A binder for this site on the DUF1667 domain-containing protein faces a mixed chemical problem. Exposed nonpolar side chains lie among arginines and glutamates, so covering the former means approaching the latter.

Target sequence: MVDVEEIDLKNVNLEKYDKKVGDSKDFVCVICPNSCRLHVEVGPTGEVDVQGYQCKRGFEYGIQEFLQPIRMLITTMKIENGVLPVIPVRSNKEVPRERIFDAIEVVNQTVAQAPVKMGDILVDNLLDLGIHVIASRDMEAK

Starting minibinder: PTYTYVPIDGQNLAVDEDGNVYPYDPNSGVVFPLTYEEVMRMFRGLPREFDEDTNTVTITDDYGNELTFKKQ

The two are predicted to dock like this:
Amino acid sequence: MVDVEEIDLKNVNLEKYDKKVGDSKDFVCVICPNSCRLHVEVGPTGEVDVQGYQCKRGFEYGIQEFLQPIRMLITTMKIENGVLPVIPVRSNKEVPRERIFDAIEVVNQTVAQAPVKMGDILVDNLLDLGIHVIASRDMEAK
Amino acid sequence: PTYTYVPIDGQNLAVDEDGNVYPYDPNSGVVFPLTYEEVMRMFRGLPREFDEDTNTVTITDDYGNELTFKKQ
Repeated sequence: MVDVEEIDLKNVNLEKYDKKVGDSKDFVCVICPNSCRLHVEVGPTGEVDVQGYQCKRGFEYGIQEFLQPIRMLITTMKIENGVLPVIPVRSNKEVPRERIFDAIEVVNQTVAQAPVKMGDILVDNLLDLGIHVIASRDMEAK
Repeated sequence: PTYTYVPIDGQNLAVDEDGNVYPYDPNSGVVFPLTYEEVMRMFRGLPREFDEDTNTVTITDDYGNELTFKKQ
């Protein structure tokens, strides 16, 4: 996960993020209802520049999505002894996009045990990322 | 209901005729609807276009796959 507050945008390790001078991408910021249209690019000296933001969070959003995209994991998990055979689950934090397929594999191999309450941790420290998979609803035991 | 199955951004989702989005898990047999906000967060950073004639949003992944769903 990129730490936007600690990264030196004037001297980004471009190879680490599979970027090169002249790379650019546009995004729609989802941090607030303004839906700012962001433009992020690598300048001639390797600096990363963000345009179109109106706030610090939008700036950080653009950097994060450009260097290392993240996504919320939302899926279902098998559950034993529940009133239903599956329960909706989600990650408590965004997961690096390149890890989502592996994260879904972990969930697909996990079986929860009813009863479960919304917010219960069903996978602790997913892929060693410091991220949990939590229940999105209650599930009563049958 | 009739579902269209959409591979997008490394995941498989289902969309019904009303534009509601569902997680797809072929092993479960149960489909829970996602809220508009959940879908938008699921694919943050991807380009999205709003169609005011149909009140729908289309999200496109880096491979050109598209997901179209109803704006709430």

All structures and binding effects here come from computation, not experiment. Each variant changes the working design, the best binder so far, and is compared with it.

## Variant 1: F32W

The binder's strand residue Phe32 rests against target Leu84, Pro88 and Arg137. With tryptophan, predicted affinity is essentially unchanged. The larger ring meets the same partners, apparently adding little, and Phe32 stays.

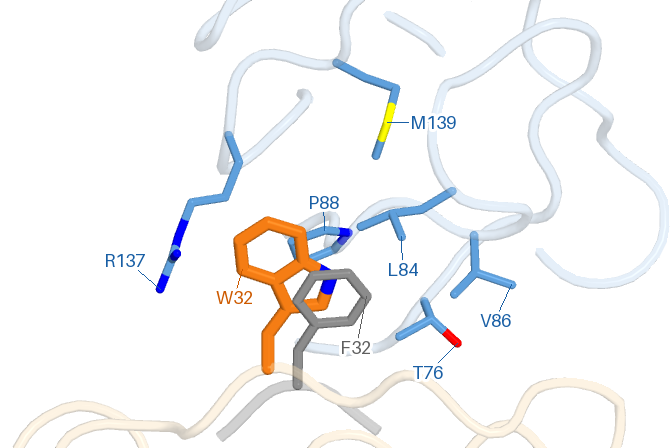
F32W near Leu84, Pro88 and Arg137, with the old side chain gray, the new one orange and target residues blue. In every panel, a dashed line is a polar contact in that particular model; the discussion ignores those that don't recur across predictions.

## Variant 2: Q11K+L13F+L46D

Binder Gln11, on a strand, contacts target Ile100 and Ile104. Leu13 has no steady partner, and loop residue Leu46 grazes target Arg71 and Arg97. The combination is predicted to weaken binding. No reliable pose emerges, so contacts cannot explain why.

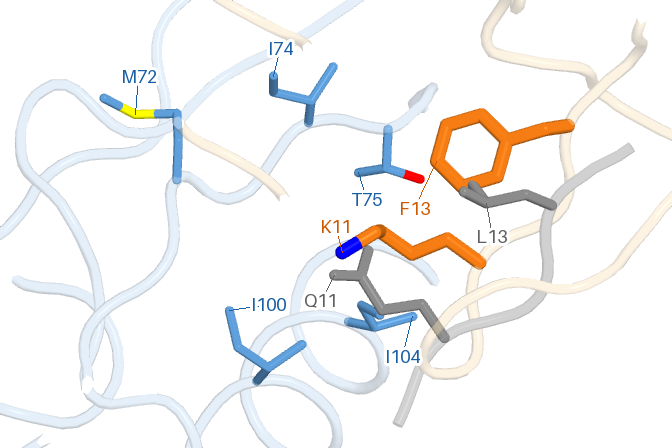
Q11K+L13F near target Ile74, Ile100 and Ile104.

## Variant 3: F32Y+L34F

Phe32 lies against target Leu84, Pro88 and Arg137, while the binder's loop residue Leu34 meets target Ile74. Predicted affinity falls. The binder's placement becomes uncertain, and the effect of the added hydroxyl cannot be separated from that of the new ring.

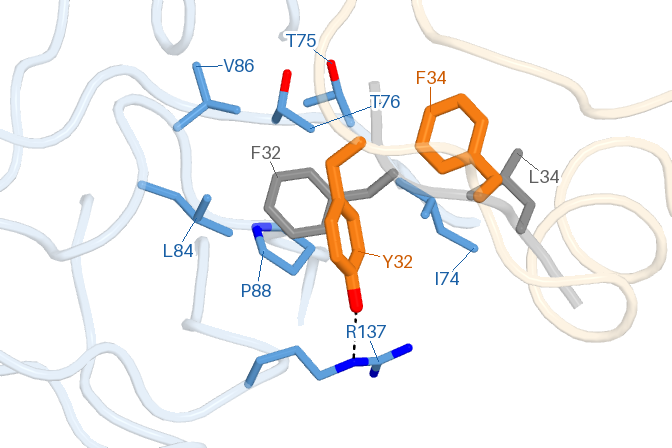
F32Y+L34F near target Ile74, Leu84 and Pro88.

## Variant 4: R41Q

Arg41, on the binder's helix, holds a positive charge near target Arg90. The modelled interaction gets stronger. Glutamine hydrogen-bonds to that arginine and contacts target Met72, probably turning repulsion into attraction. R41Q enters the working design.

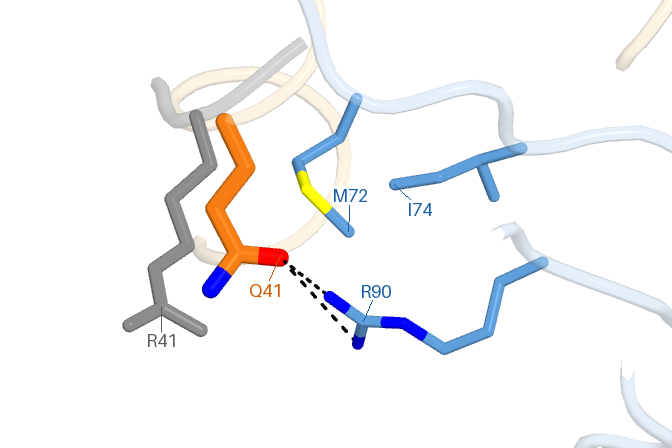
R41Q beside target Met72, Ile74 and Arg90.

## Variant 5: L34Q

Binder Leu34 now only brushes target Ile74. Predicted affinity falls sharply with glutamine, and no dependable pose remains. So light a contact hardly explains the loss; perhaps a nonpolar residue here supports the binder's own structure.

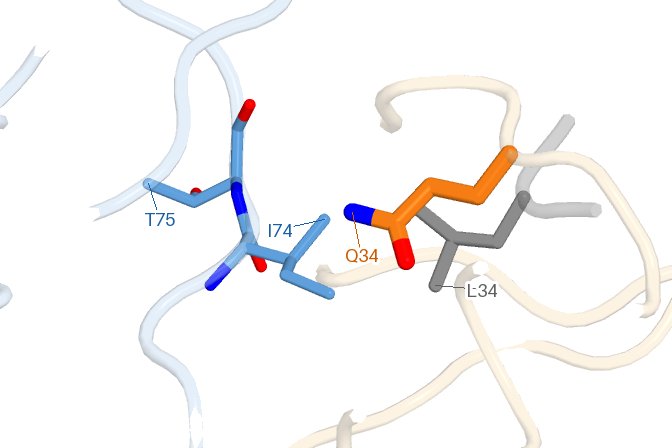
L34Q laid onto the earlier design's pose, near target Ile74 and Thr75.

## Variant 6: S28I+Q41E+R44Y

Binder Ser28 touches target Val86, and Gln41 meets target Met72 and Arg90. The binder's loop residue Arg44 lies against target Tyr61 and Ile70, forms salt bridges with Glu65 and Glu94, and hydrogen-bonds through its backbone to Arg71. The modelled interaction gets weaker. Lost salt bridges are a plausible cause, but there is no trustworthy pose, and no change is isolated.

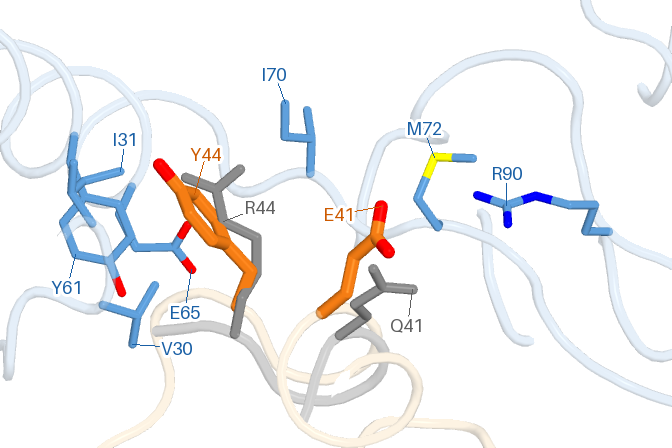
Q41E+R44Y near target Tyr61, Glu65 and Arg90.

## Variant 7: P23L+M42R

Pro23, on a binder strand, contacts target Thr75 and Thr76; Met42, on the helix, contacts target Ile74. Predicted affinity rises greatly, and both changes are kept. Leu23 retains the threonines and also reaches target Ile74 and Pro88, whereas Arg42 sits near the like charge of target Arg71. Broader packing by leucine is the likelier benefit, although neither change is tested alone.

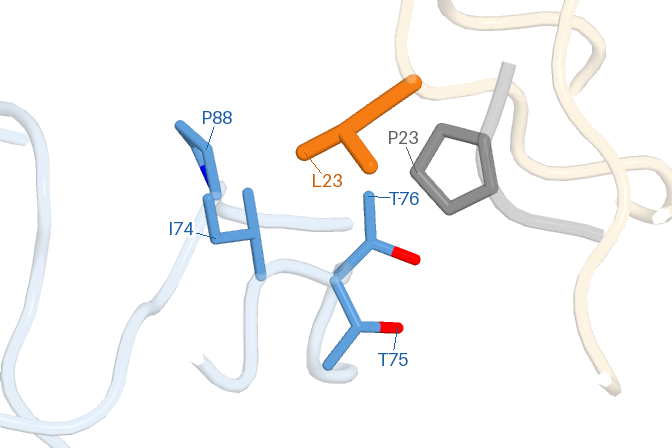
P23L against target Ile74, Thr75, Thr76 and Pro88.

## Variant 8: G45Y

The backbone of binder loop residue Gly45 hydrogen-bonds to target Tyr61. Tyrosine leaves predicted binding about level. It contacts target Tyr61, Ile70, Arg71 and Glu94, but packing lost elsewhere may cancel the gain. Gly45 stays.

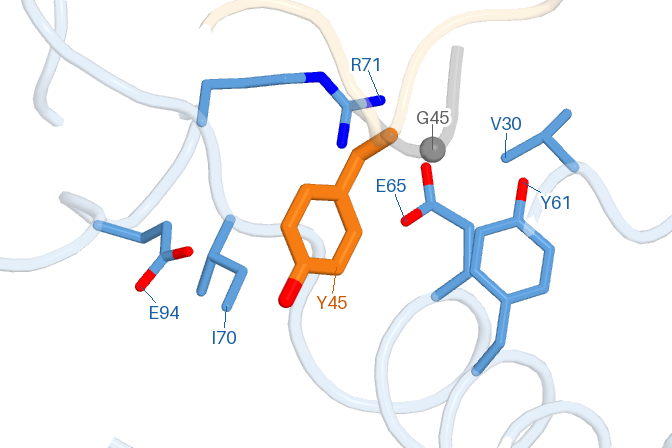
G45Y near target Tyr61, Ile70 and Glu94, with the old binder laid onto the new pose.

## Variant 9: E38Y

Glu38, on the binder's helix, leans on target Ile74. This change is predicted to weaken binding severely. Tyrosine keeps that contact and hydrogen-bonds to target Arg90, so its own contacts do not explain the result. Packing lost elsewhere, at target Val28, Val30 and Arg71, suggests that the ring shifts the binder.

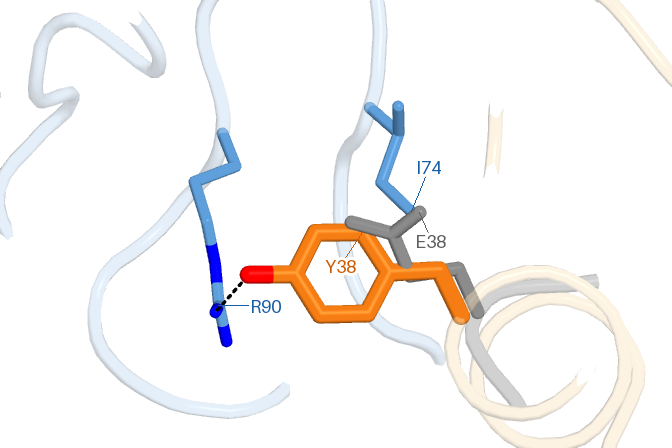
E38Y beside target Ile74 and Arg90.

## Variant 10: P33Y+F43L+R44Q

Binder Pro33 and Phe43 skim target Arg137 and Arg71, respectively, while Arg44 pairs with target Glu65 and Glu94. Predicted affinity falls. Tyr33 finds no steady partner, and Leu43 remains marginal. Gln44 hydrogen-bonds to target Glu65 but cannot form salt bridges, which may account for the decline.

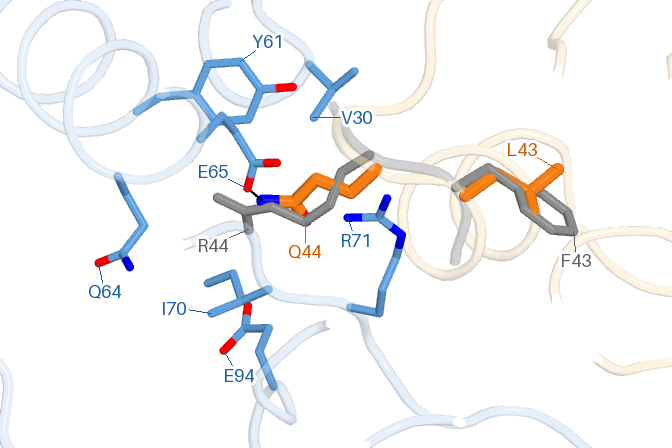
F43L+R44Q near target Glu65, Arg71 and Glu94.

## Variant 11: L23H+R44H

Leu23 covers the target patch of Ile74, Thr75, Thr76 and Pro88, and Arg44 bridges the target's glutamates. With both replaced, the modelled interaction gets much weaker. His23 loses target Pro88; His44 hydrogen-bonds to target Glu65 and the Ile70 backbone but makes no salt bridge. Histidine, polar yet mostly uncharged, may suit neither role.

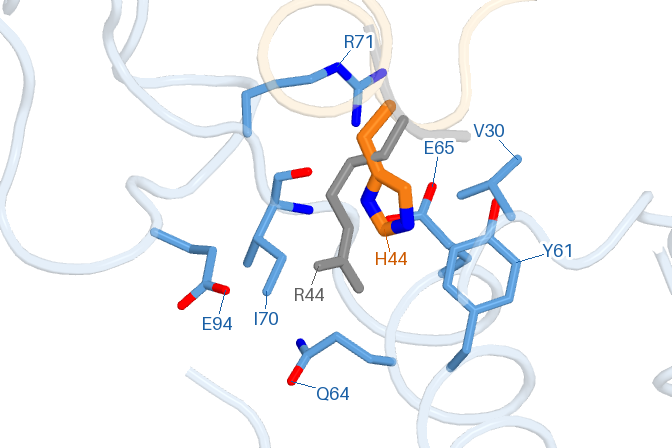
R44H near target Tyr61, Glu65, Ile70 and Glu94.

## Variant 12: M40A+R44E

Met40, on the binder's helix, touches target Val30, and Arg44 engages target Glu65 and Glu94. The pair is predicted to weaken binding. Alanine loses the valine contact, while Glu44 puts negative charge beside target Glu65. Repulsion probably contributes.

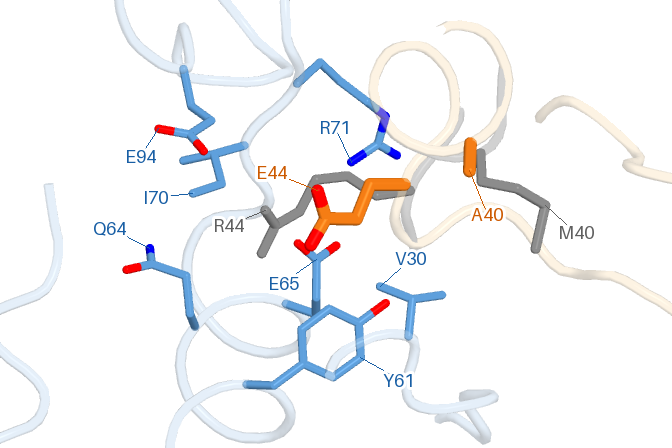
M40A+R44E near target Val30, Glu65 and Glu94.

## Variant 13: L23A+F32M

Leu23 covers its patch around target Thr75, while Phe32 now meets target Thr76, Leu84, Val86, Ile87 and Pro88. Predicted affinity falls steeply. Ala23 scarcely reaches the target, and Met32 gives up Thr76 and Leu84. Together they likely leave too much of this surface uncovered.

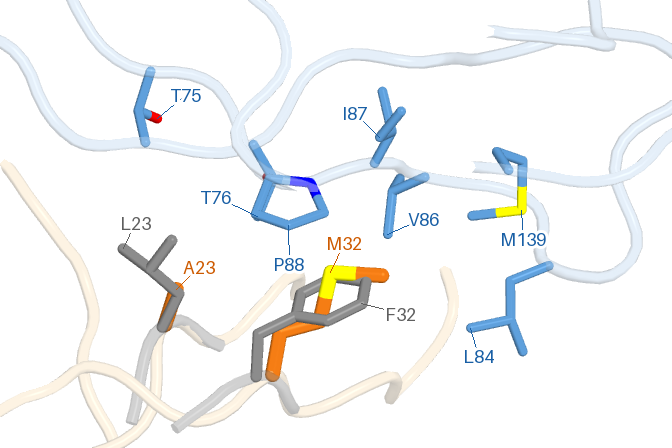
L23A+F32M near target Thr76, Leu84 and Pro88.

## Variant 14: R42F+L46V

Binder Arg42 sits near target Arg71, which Leu46 touches lightly. The modelled interaction hardly changes, and neither change is kept. Phe42 contacts target Met72 and Ile74, while Val46 remains peripheral. Packing lost elsewhere may offset the relief from repulsion.

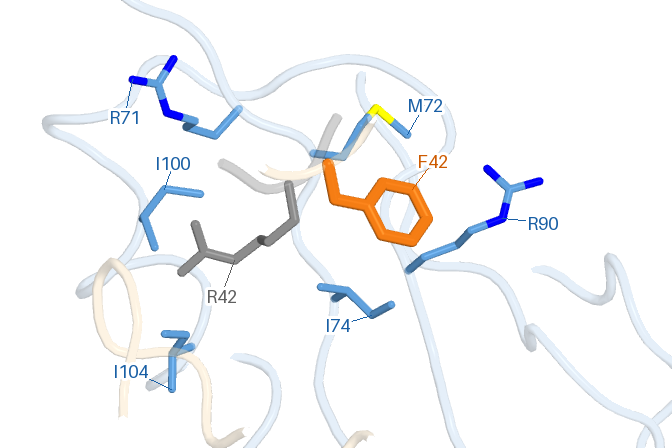
R42F beside target Arg71, Met72 and Ile74.

## Variant 15: L34F

Binder Leu34 makes glancing contact with target Ile74. Predicted affinity holds about steady, so leucine stays. Phenylalanine settles against that isoleucine, and the contrast with glutamine suggests that nonpolar character matters more here than size.

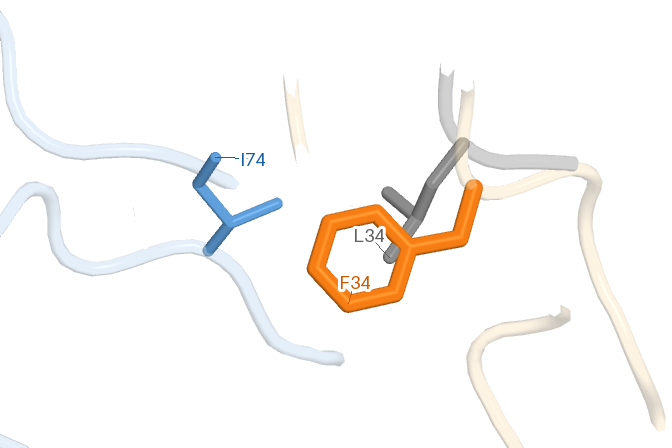
L34F beside target Ile74.

## Variant 16: L23Y+F43K

Leu23 spans target Ile74, Thr75, Thr76 and Pro88, while the binder's helix residue Phe43 grazes target Arg71. A large fall in predicted affinity follows. Tyr23 keeps leucine's partners and hydrogen-bonds to target Ser136, and Lys43 reaches target Val30. However, binder Phe32 loses target Thr76 and Ile87. Tyrosine may crowd it, or lysine may unsettle the binder's fold.

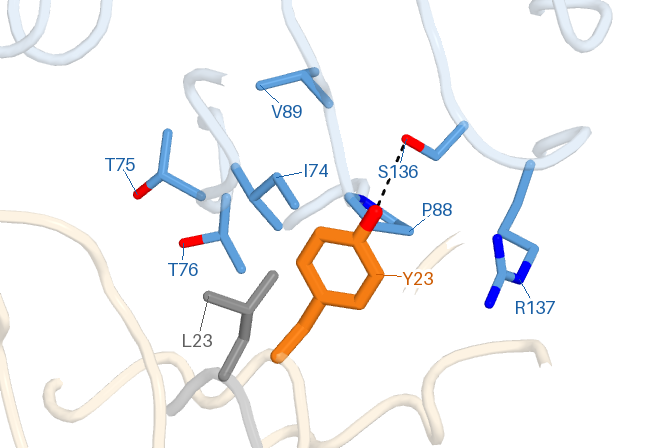
L23Y near target Thr76, Pro88 and Ser136.

## Variant 17: Q11Y+M40E+R42M

Binder Gln11 now hydrogen-bonds to the backbone of target Ile74, Met40 touches target Val30, and Arg42 lies near target Arg71. These changes are predicted to strengthen binding, and all are carried forward. Tyr11 hydrogen-bonds to the target's Met72 backbone and rests against its Leu73, Thr75 and Ile104. Glu40 keeps the valine contact, and Met42 trades a like-charge neighbour for packing against target Ile74. Better burial and less repulsion plausibly share the credit.

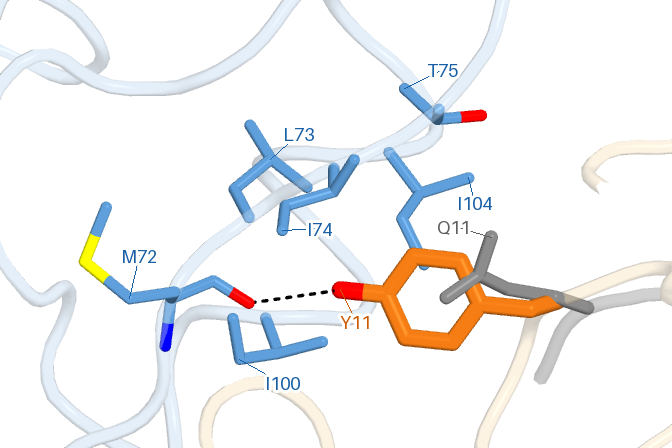
Q11Y among target Met72, Leu73, Thr75 and Ile104.

## Variant 18: V30L

The binder's own Val30, on a strand, contacts target Pro85 and Val86. Leucine makes little difference to predicted affinity. It also reaches target Leu84, apparently to little benefit, so valine stays.

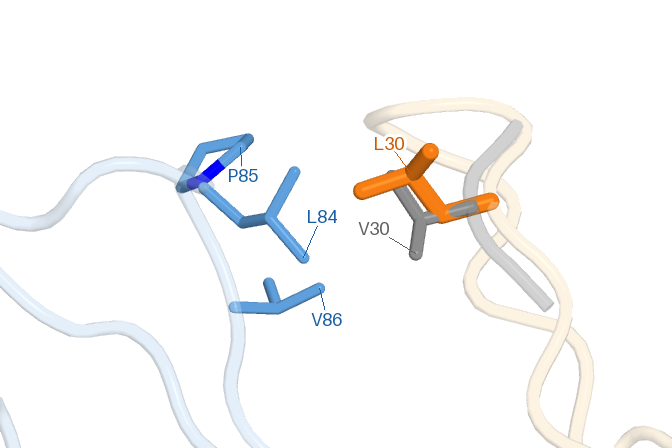
V30L beside target Leu84, Pro85 and Val86.

## What the predictions favor

Variant 17 is the best design overall, with predicted binding far stronger than at the start. It carries Q11Y+P23L+M40E+R41Q, position 42 having returned to methionine.

Final sequence: PTYTYVPIDGYNLAVDEDGNVYLYDPNSGVVFPLTYEEVEQMFRGLPREFDEDTNTVTITDDYGNELTFKKQ

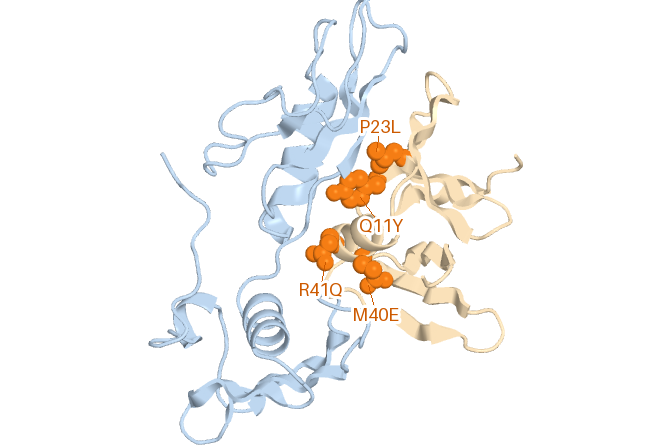
The final complex, with the target pale blue, the binder pale orange and side chains that differ from the start as orange spheres.

The predictions favor nonpolar cover for the target surface around Ile74, Thr76 and Pro88, supplied by leucine at binder position 23 and phenylalanine at 32, where tryptophan is tolerated in the starting design. Position 34 appears to need a nonpolar residue. Binder Tyr11 and Met42 extend the packing, though their support comes from a combined change.

Among the charges, the predictions favor neutral glutamine at binder position 41, beside target Arg90, and arginine at 44, facing target Glu65 and Glu94. Every variant replacing Arg44 lowers predicted affinity, although each carries other changes too.

They argue against arginine at binder position 41, glutamine at 34, tyrosine at 38 and, less directly, alanine, histidine or tyrosine at 23. Extra bulk or a new hydrogen bond seems to offer little when it costs packing elsewhere.